Designing a nanobody against a bacterial EndoU nuclease

The target was a bacterial EndoU nuclease family protein from Anoxybacillus amylolyticus.

Target sequence: MFPKHMGEGEIKNLIMESVEKGKIRTKHPDGTMEYVYNPNKYGISEMITVVSKDGIIRTSYPIKGSSAVTKK

Starting nanobody, numbered sequentially along the chain: EVQLVESGGGVVQPGGSLRLSCVASRISVSKQIMAWYRQTPGNQRDWLATILIGGILNYADSVKGRFTVSRDNAKNTVYLQMNSLRPEDTALYYCRDNLDDYWGQGTLVTVSS

Folding the sequences together gives this model.
């Protein structure tokens, strides 16, 4: 999901940033929320972070930018 | 370093109310996803309520309408207002930072006549 050259700490910080500064694009009937965030760094122009109703981050991934196919 | 300290638990009759407090140190509650859980002996911790960074409130169906989560950023404190308490609400109540995975020690609530 994320560029392999990103360290664990950088990935965690970016994901935290996405729920702080991102916008909820989708709220599912089960309460799951999708945040959209445009960090414009690390080769990522847009990313998704999925948060369950209880506030647990379930997954996060880039969707636009040169690095959009990176794991984690 | 991070500490979450719950307080306000006690013994209350059915139908009664309690307000739990969770005072945080070394983190800012306004920049975290803060949640309340409870646990009875022999069971997993059950999620009850969450306040998201932007102030959005989510509740488990079992407590919706009876419990209210809130925060006071100036006091770095998260609250759980519990109304219309029932004997099945008897549990150890925990505050959690769901973003960084920190837990408090818990505060005991006993609902008994």

All structures, and the effect of every sequence change on binding, were predicted by computation rather than measured.

The first mutant carried Thr50→Ser in the binder's CDR2 loop, and what this did was greatly reduce predicted binding. Threonine had packed against target Asp54 and hydrogen-bonded to its backbone. Serine, a methyl group smaller, kept the bond and lost the packing, a modest change that did not by itself explain so large a drop. Thr50 stayed.

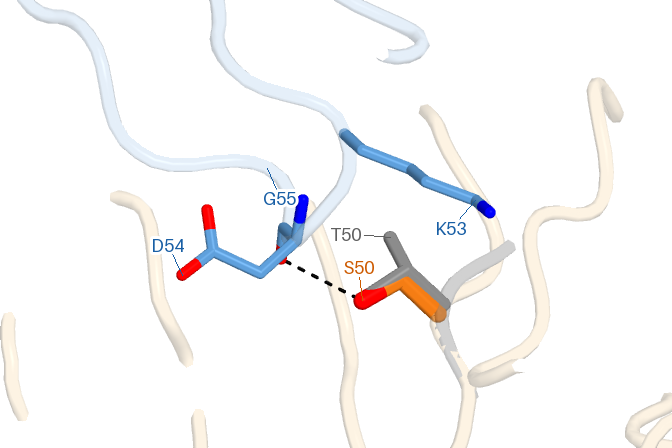
Binder Thr50→Ser beside target Lys53, Asp54 and Gly55, with the old side chain in gray, the new one in orange and target residues in blue. Throughout, dashed lines are the polar contacts of just the one model drawn; the text counts only contacts that most of the models share.

With Ile53→Leu, also in CDR2, the binder was predicted to hold the target more avidly. Isoleucine had rested on Val19 and Glu20 of a target helix. Leucine, which branches farther from the backbone, also reached target Met16, while binder Ile33 gained contact with target Ile57. Broader hydrophobic packing probably helped, and this became the best design so far.

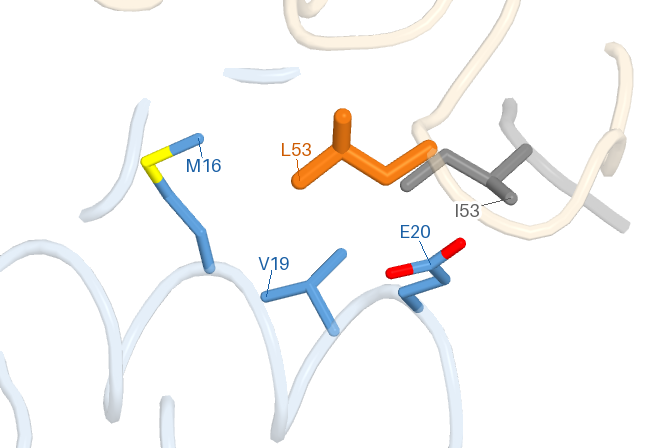
Binder Ile53→Leu with target Met16, Val19 and Glu20.

Adding Leu53→Pro, Gly54→Arg and Leu57→Thr to CDR2 made modelled binding tighter. Proline kept target Val19 and Glu20, while binder Ile33 picked up target Met16 and Val19. Where glycine had only grazed the target, arginine lay against Lys21 and hydrogen-bonded to the backbone of Val19, Glu20 and Gly22. Binder Asn98 gained a bond to the backbone of target Gly55, and binder position 57 made no lasting contact either way. No single substitution could be credited, and all three were carried forward.

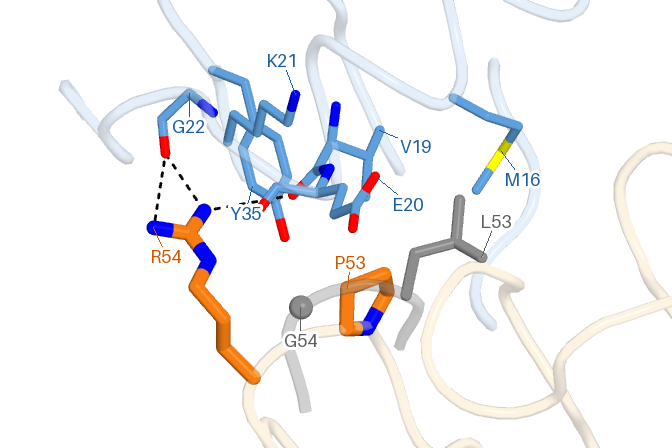
Binder Leu53→Pro and Gly54→Arg with target Met16, Val19, Glu20, Lys21 and Gly22.

Introducing Gln32→Val in CDR1 together with Pro53→Val sharply lowered predicted affinity relative to the best design so far. Val32 lost glutamine's faint contact with target Met16, and Val53 covered the same residues as proline. Nearby, binder Ile33 lost target Met16 and Ile57, and binder Arg54 lost its bond to target Val19. The pair may have unsettled neighbouring packing, and it was discarded.

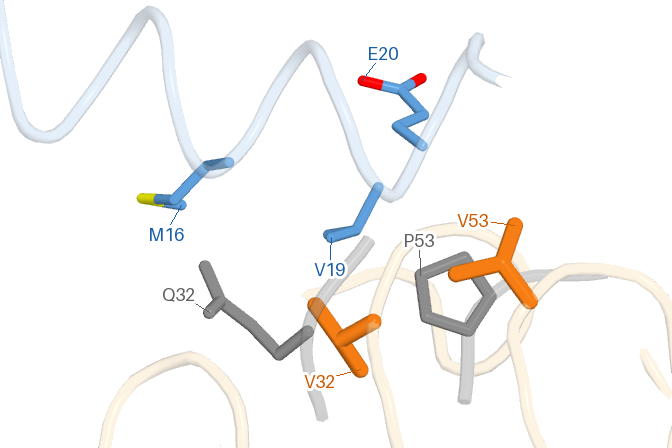
Binder Pro53→Val and Gln32→Val with target Met16, Val19 and Glu20.

What Asn58→Trp in CDR2 and Leu99→Phe in CDR3 did was cut computed binding severely. Both aromatic rings touched more of the target, tryptophan adding Lys27, Gly31 and Met33, and phenylalanine adding Ile15 and Ile57. However, target Lys53 lost its hydrogen bonds with binder residues 58 and 59 and its salt bridge with binder Asp61. The extra packing apparently could not replace this polar network, and neither substitution was kept.

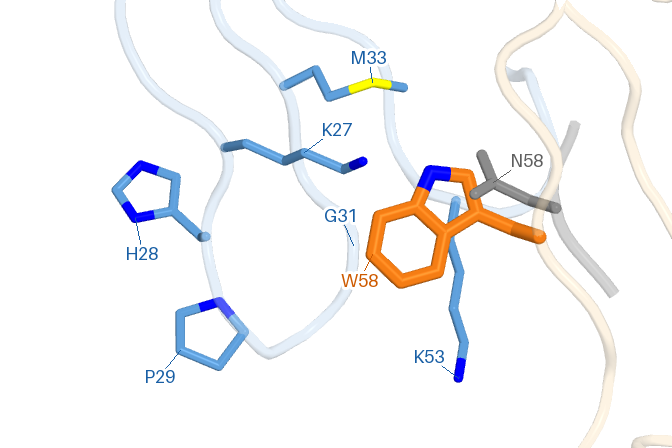
Binder Asn58→Trp with target Lys27, Gly31, Met33 and Lys53.

With Arg54→Thr and, in CDR3, Arg96→Ile, the binder was expected to bind far less avidly. Threonine made none of arginine's bonds to the target backbone. Ile96 lost a marginal contact with target Ile56, and binder Asn98 also came away from that residue, although binder Leu99 gained target Ile57. The cost could not be assigned to either substitution alone, and both were dropped.

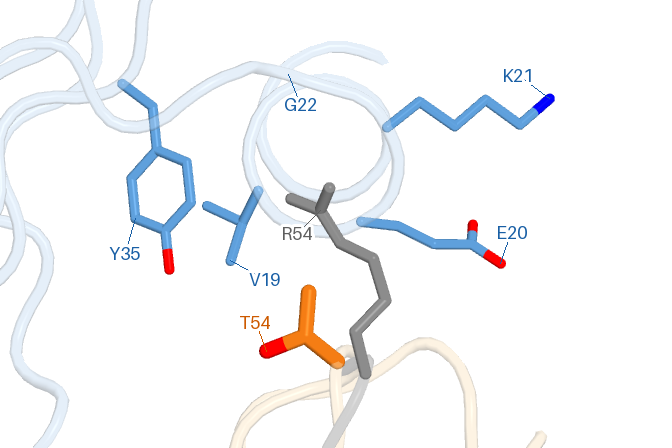
Binder Arg54→Thr with target Val19, Glu20, Lys21 and Gly22.

Adding Asn58→Asp and the CDR3 substitution Asp100→Glu made predicted binding weaker. Glutamate preserved the salt bridge to target Lys12. Aspartate still lay against target Lys53 but no longer bonded to its backbone, plausibly because a carboxylate lacks the hydrogen-bond donor of an amide. Binder Asn98 also lost contact with target Ile56. The best design so far was unchanged.

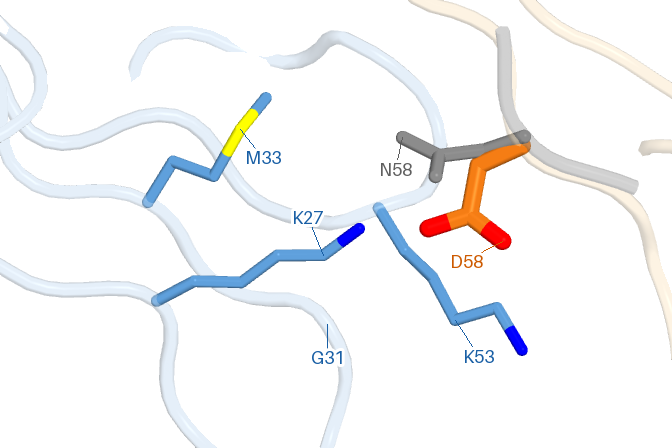
Binder Asn58→Asp with target Lys27, Gly31, Met33 and Lys53.

Introducing Ile33→Leu in CDR1, with Pro53→Leu and Tyr59→Arg in CDR2, greatly lowered modelled affinity. Leu53 reached target Met16, but Leu33 gave up target Val19 and Gly55. The backbone bond from binder residue 59 to target Lys53 disappeared, as did the bond from binder Asn98 to target Gly55. These scattered losses seemed to outweigh the gain, and the mutant was set aside.

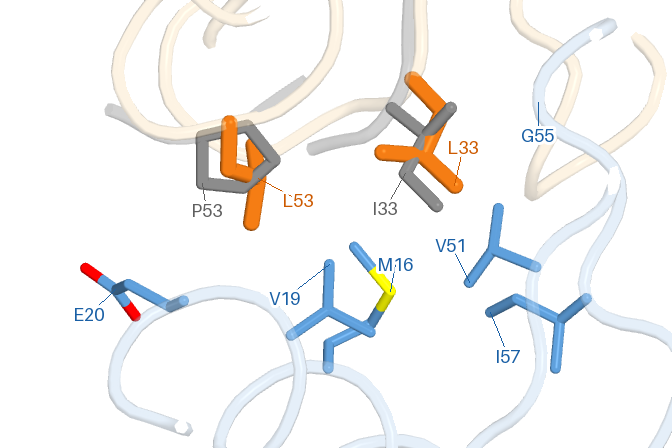
Binder Ile33→Leu and Pro53→Leu with target Met16, Val19, Glu20, Gly55 and Ile57.

What Gln32→Arg did, basically, was leave predicted binding as it was. Both side chains only brushed target Met16, which suggested that this CDR1 position lay at the edge of the interface, where a long polar residue could remain in water. Gln32 was retained.

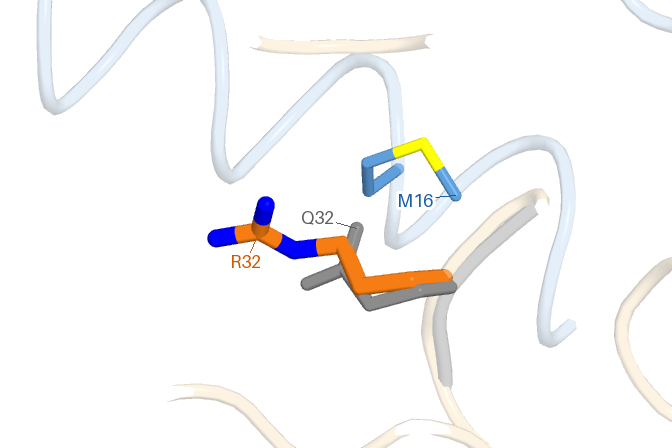
Binder Gln32→Arg with target Met16.

With Thr50→Ala and Asp100→Gly, the binder was predicted to bind more avidly. Alanine gave up the hydrogen bond and packing with target Asp54, and glycine gave up the salt bridge to target Lys12. Packing shifted elsewhere: binder Pro53, Ile56 and Leu99 gained target Met16, Met33 and Ile15, respectively, while binder Ile33, Leu52 and Arg54 lost target Ile57, Met33 and Lys21. The smaller residues may have let the loops settle differently, though their separate effects were unknown. This mutant became the best design so far.

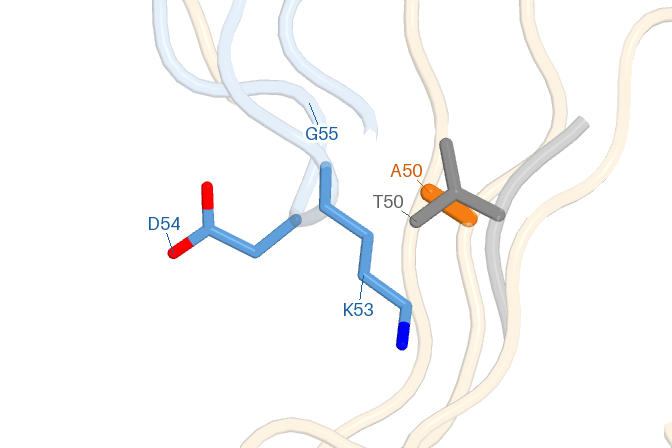
Binder Thr50→Ala with target Lys53, Asp54 and Gly55.

Adding Arg54→Gly to that design made computed binding little different. The bonds to the backbone of target Val19, Glu20 and Gly22 vanished, and binder Pro53 lost target Met16. Meanwhile binder Lys31 formed a salt bridge with target Glu20 and binder Leu52 met target Val19, perhaps in compensation. Arg54 stayed, although its hydrogen bonds appeared dispensable.

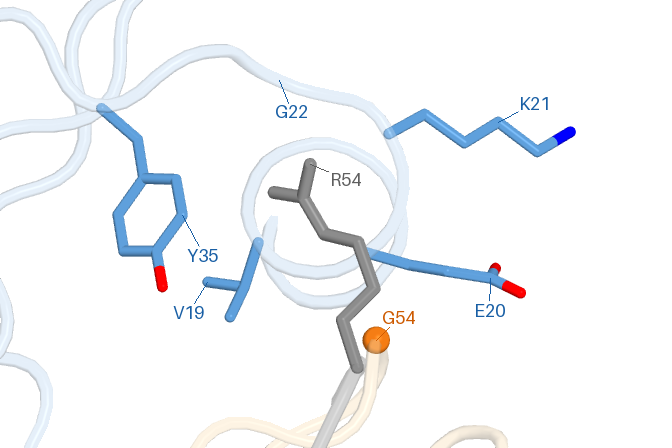
Binder Arg54→Gly with target Val19, Glu20, Lys21 and Gly22.

Introducing Pro53→Thr lowered the binder's predicted affinity. Threonine stayed against target Val19 and Glu20 and added a hydrogen bond to the Val19 backbone, but it did not reach target Met16. This largely hydrophobic face of the helix probably suited a nonpolar residue better than a hydroxyl group, so the new bond brought no net gain. Proline remained.

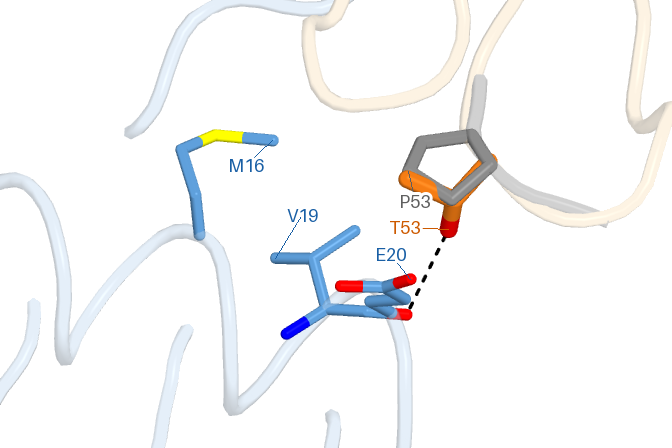
Binder Pro53→Thr with target Met16, Val19 and Glu20.

What Tyr59→Ser did was leave modelled binding about the same. This binder residue bonded to target Lys53 through its own backbone, which serine could do as well as tyrosine. The aromatic ring therefore seemed to contribute little to the interface. The substitution was not carried forward.

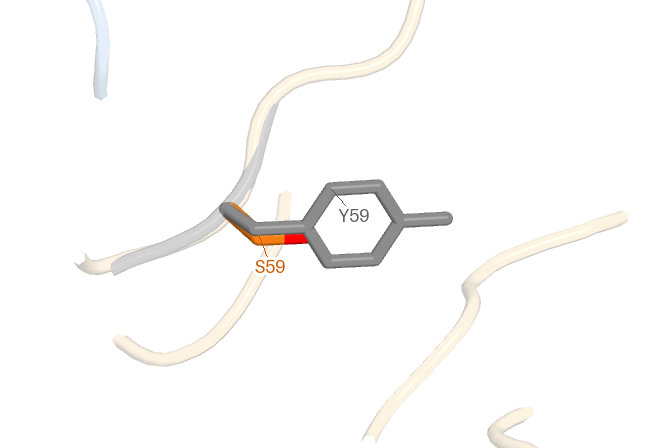
Binder Tyr59→Ser, with no target residue near enough to be drawn.

With Ile56→Met, Asn58→Gln and Tyr59→Arg in CDR2, the binder was expected to bind much less avidly. The original residues had packed against target Met33 and hydrogen-bonded to target Lys53. The mutant could not be placed reliably on the target, so there were no new contacts to interpret, and it was discarded.

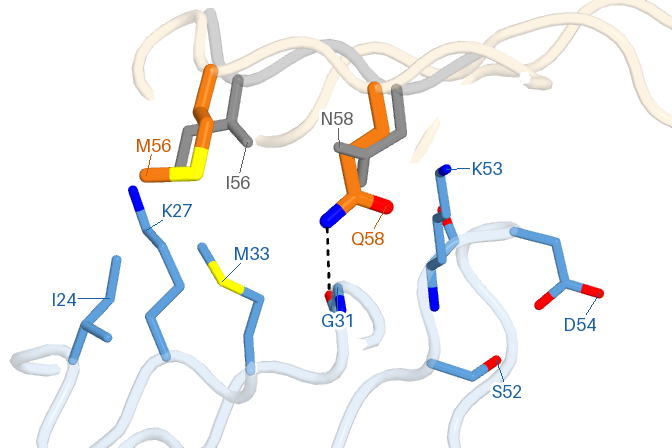
Binder Asn58→Gln and Ile56→Met with target Ile24, Lys27, Met33 and Lys53.

Adding Ile33→Leu and Asn58→Phe made predicted binding far weaker. Isoleucine had touched target Met16, Val19 and Gly55, and asparagine had bonded to the backbone of target Lys53. A phenylalanine side chain cannot make that bond, but the modelled complex was too uncertain to show a cause. Neither substitution was kept.

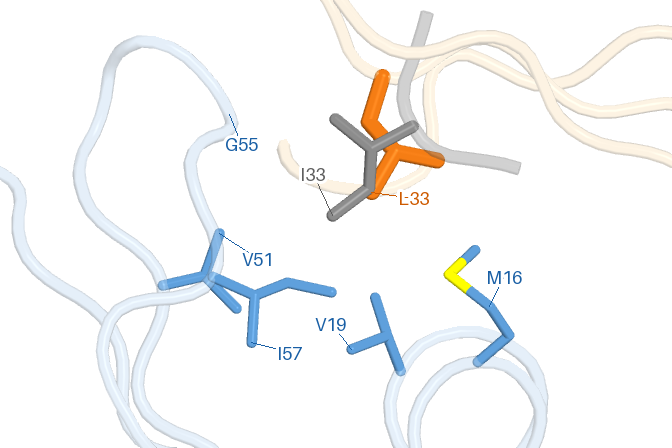
Binder Ile33→Leu with target Met16, Val19, Val51, Gly55 and Ile57.

Introducing Arg54→Gln with Arg96→Trp and Asn98→Pro in CDR3 steeply lowered computed affinity. Glutamine reproduced arginine's bonds to the target backbone, and tryptophan packed against target Ile56. Proline touched target Gly55 but lacked asparagine's bonds to the backbone of target Asp54 and Gly55, while binder Ile33 and Pro53 both lost target Met16. Removal of the Asn98 amide was a plausible but unisolated cause, and the mutant was dropped.

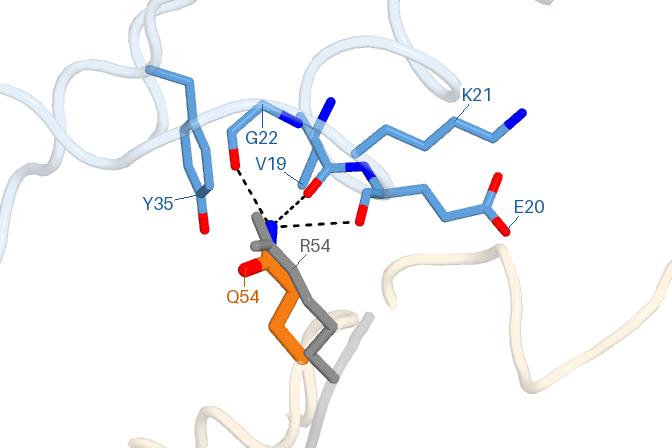
Binder Arg54→Gln with target Val19, Glu20, Lys21 and Gly22.

What Pro53→Ala, Arg54→Asn and Gly100→Glu did together was greatly reduce predicted binding. Alanine fell short of target Met16, and asparagine traded the backbone bonds for a hydrogen bond to target Tyr35. Glutamate restored the salt bridge to target Lys12, but its neighbour, binder Leu99, lost target Ile15 and Ile57. The new polar contacts apparently did not make up for the lost hydrophobic ones, and the best design so far stood.

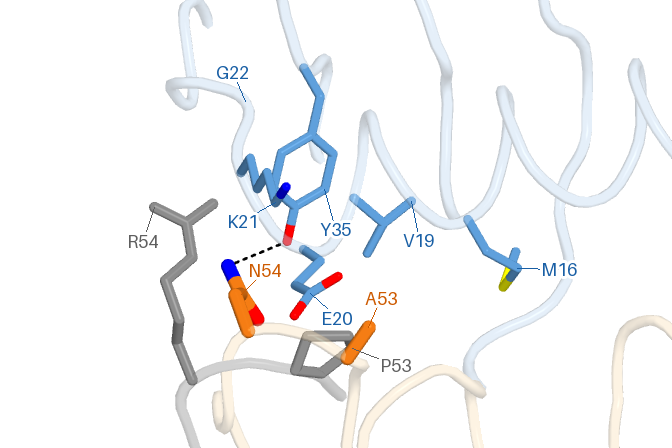
Binder Arg54→Asn and Pro53→Ala with target Met16, Val19, Glu20 and Tyr35.

With Asn98→Lys alone, the binder was predicted to bind far less avidly. Lysine kept the bond to the backbone of target Asp54 but merely packed against target Gly55. Binder Pro53 lost target Met16, and binder Leu99 lost target Ile15 and Ile57. A short, neutral amide seemed to fit this target loop in a way that a long, charged chain could not, and Asn98 stayed.

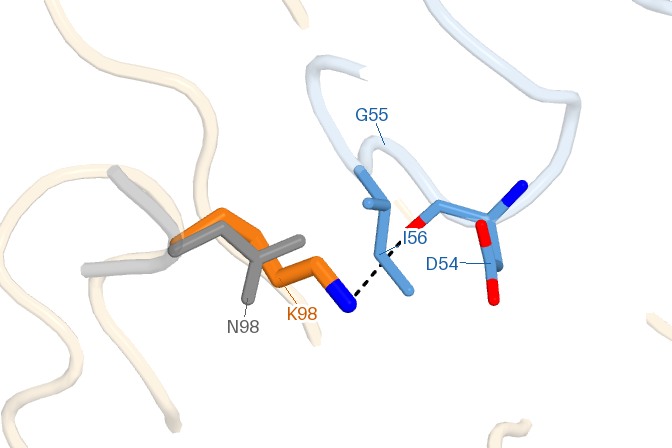
Binder Asn98→Lys with target Asp54, Gly55 and Ile56.

Adding Ile33→Leu by itself made modelled binding weaker. Leucine kept target Met16 and reached target Ile57, but left target Val19 and Gly55, and binder Pro53 and Leu99 both lost hydrophobic contacts. Because the two side chains are isomers, shape rather than size probably made the difference. Isoleucine was retained.

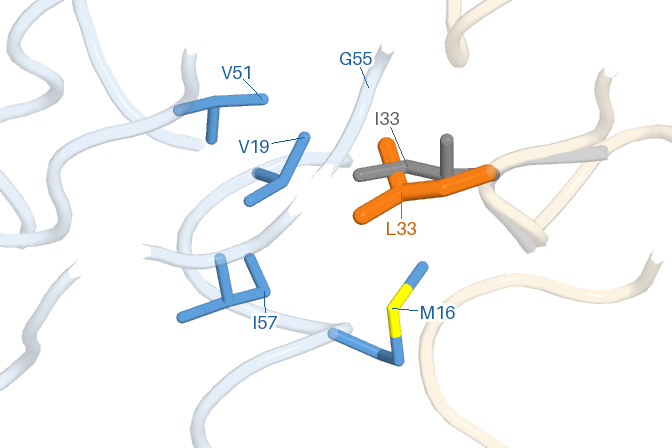
Binder Ile33→Leu with target Met16, Val19, Val51, Gly55 and Ile57.

The best design overall was the tenth mutant, which differed from the start by Thr50→Ala, Ile53→Pro, Gly54→Arg, Leu57→Thr and Asp100→Gly. It was predicted to bind far better than the starting nanobody, with a confidently modelled interface.

Final sequence: EVQLVESGGGVVQPGGSLRLSCVASRISVSKQIMAWYRQTPGNQRDWLAAILPRGITNYADSVKGRFTVSRDNAKNTVYLQMNSLRPEDTALYYCRDNLGDYWGQGTLVTVSS

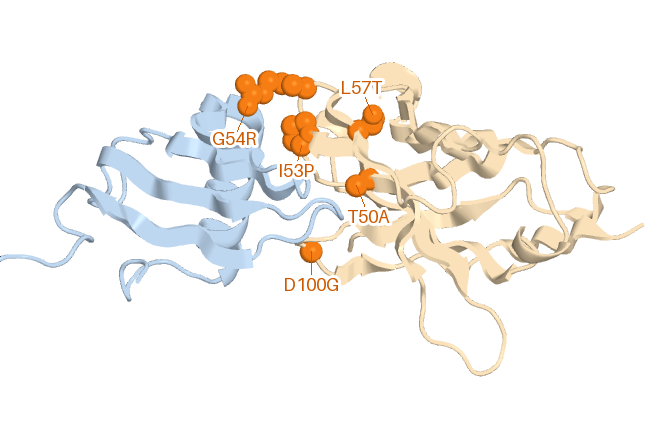
The final complex, with the target in pale blue, the binder in pale orange and side chains that differ from the start as orange spheres.

The predictions favored a binder that laid well-fitted nonpolar side chains against the target helix around Met16 and Val19. On the binder, that meant isoleucine rather than leucine at 33, proline rather than threonine at 53, and a retained Leu99 reaching target Ile15 and Ile57. Against the target loop from Lys53 to Gly55 they favored short amides, binder Asn58 and Asn98, bonding to its backbone, although Asn58 was only ever replaced alongside other residues. Binder Trp47, Asp61 and the backbone of residue 59 completed the hold on target Lys53.

Small residues at binder positions 50 and 100 were favored as the pair alanine and glycine, whereas serine alone at 50 was strongly disfavored. The binder tolerated arginine at 32, glycine at 54 and serine at 59. The predictions argued against designs with aromatic, acidic or longer residues at 58, with lysine or proline at 98, or with a hydrogen bond or salt bridge gained at the expense of hydrophobic packing.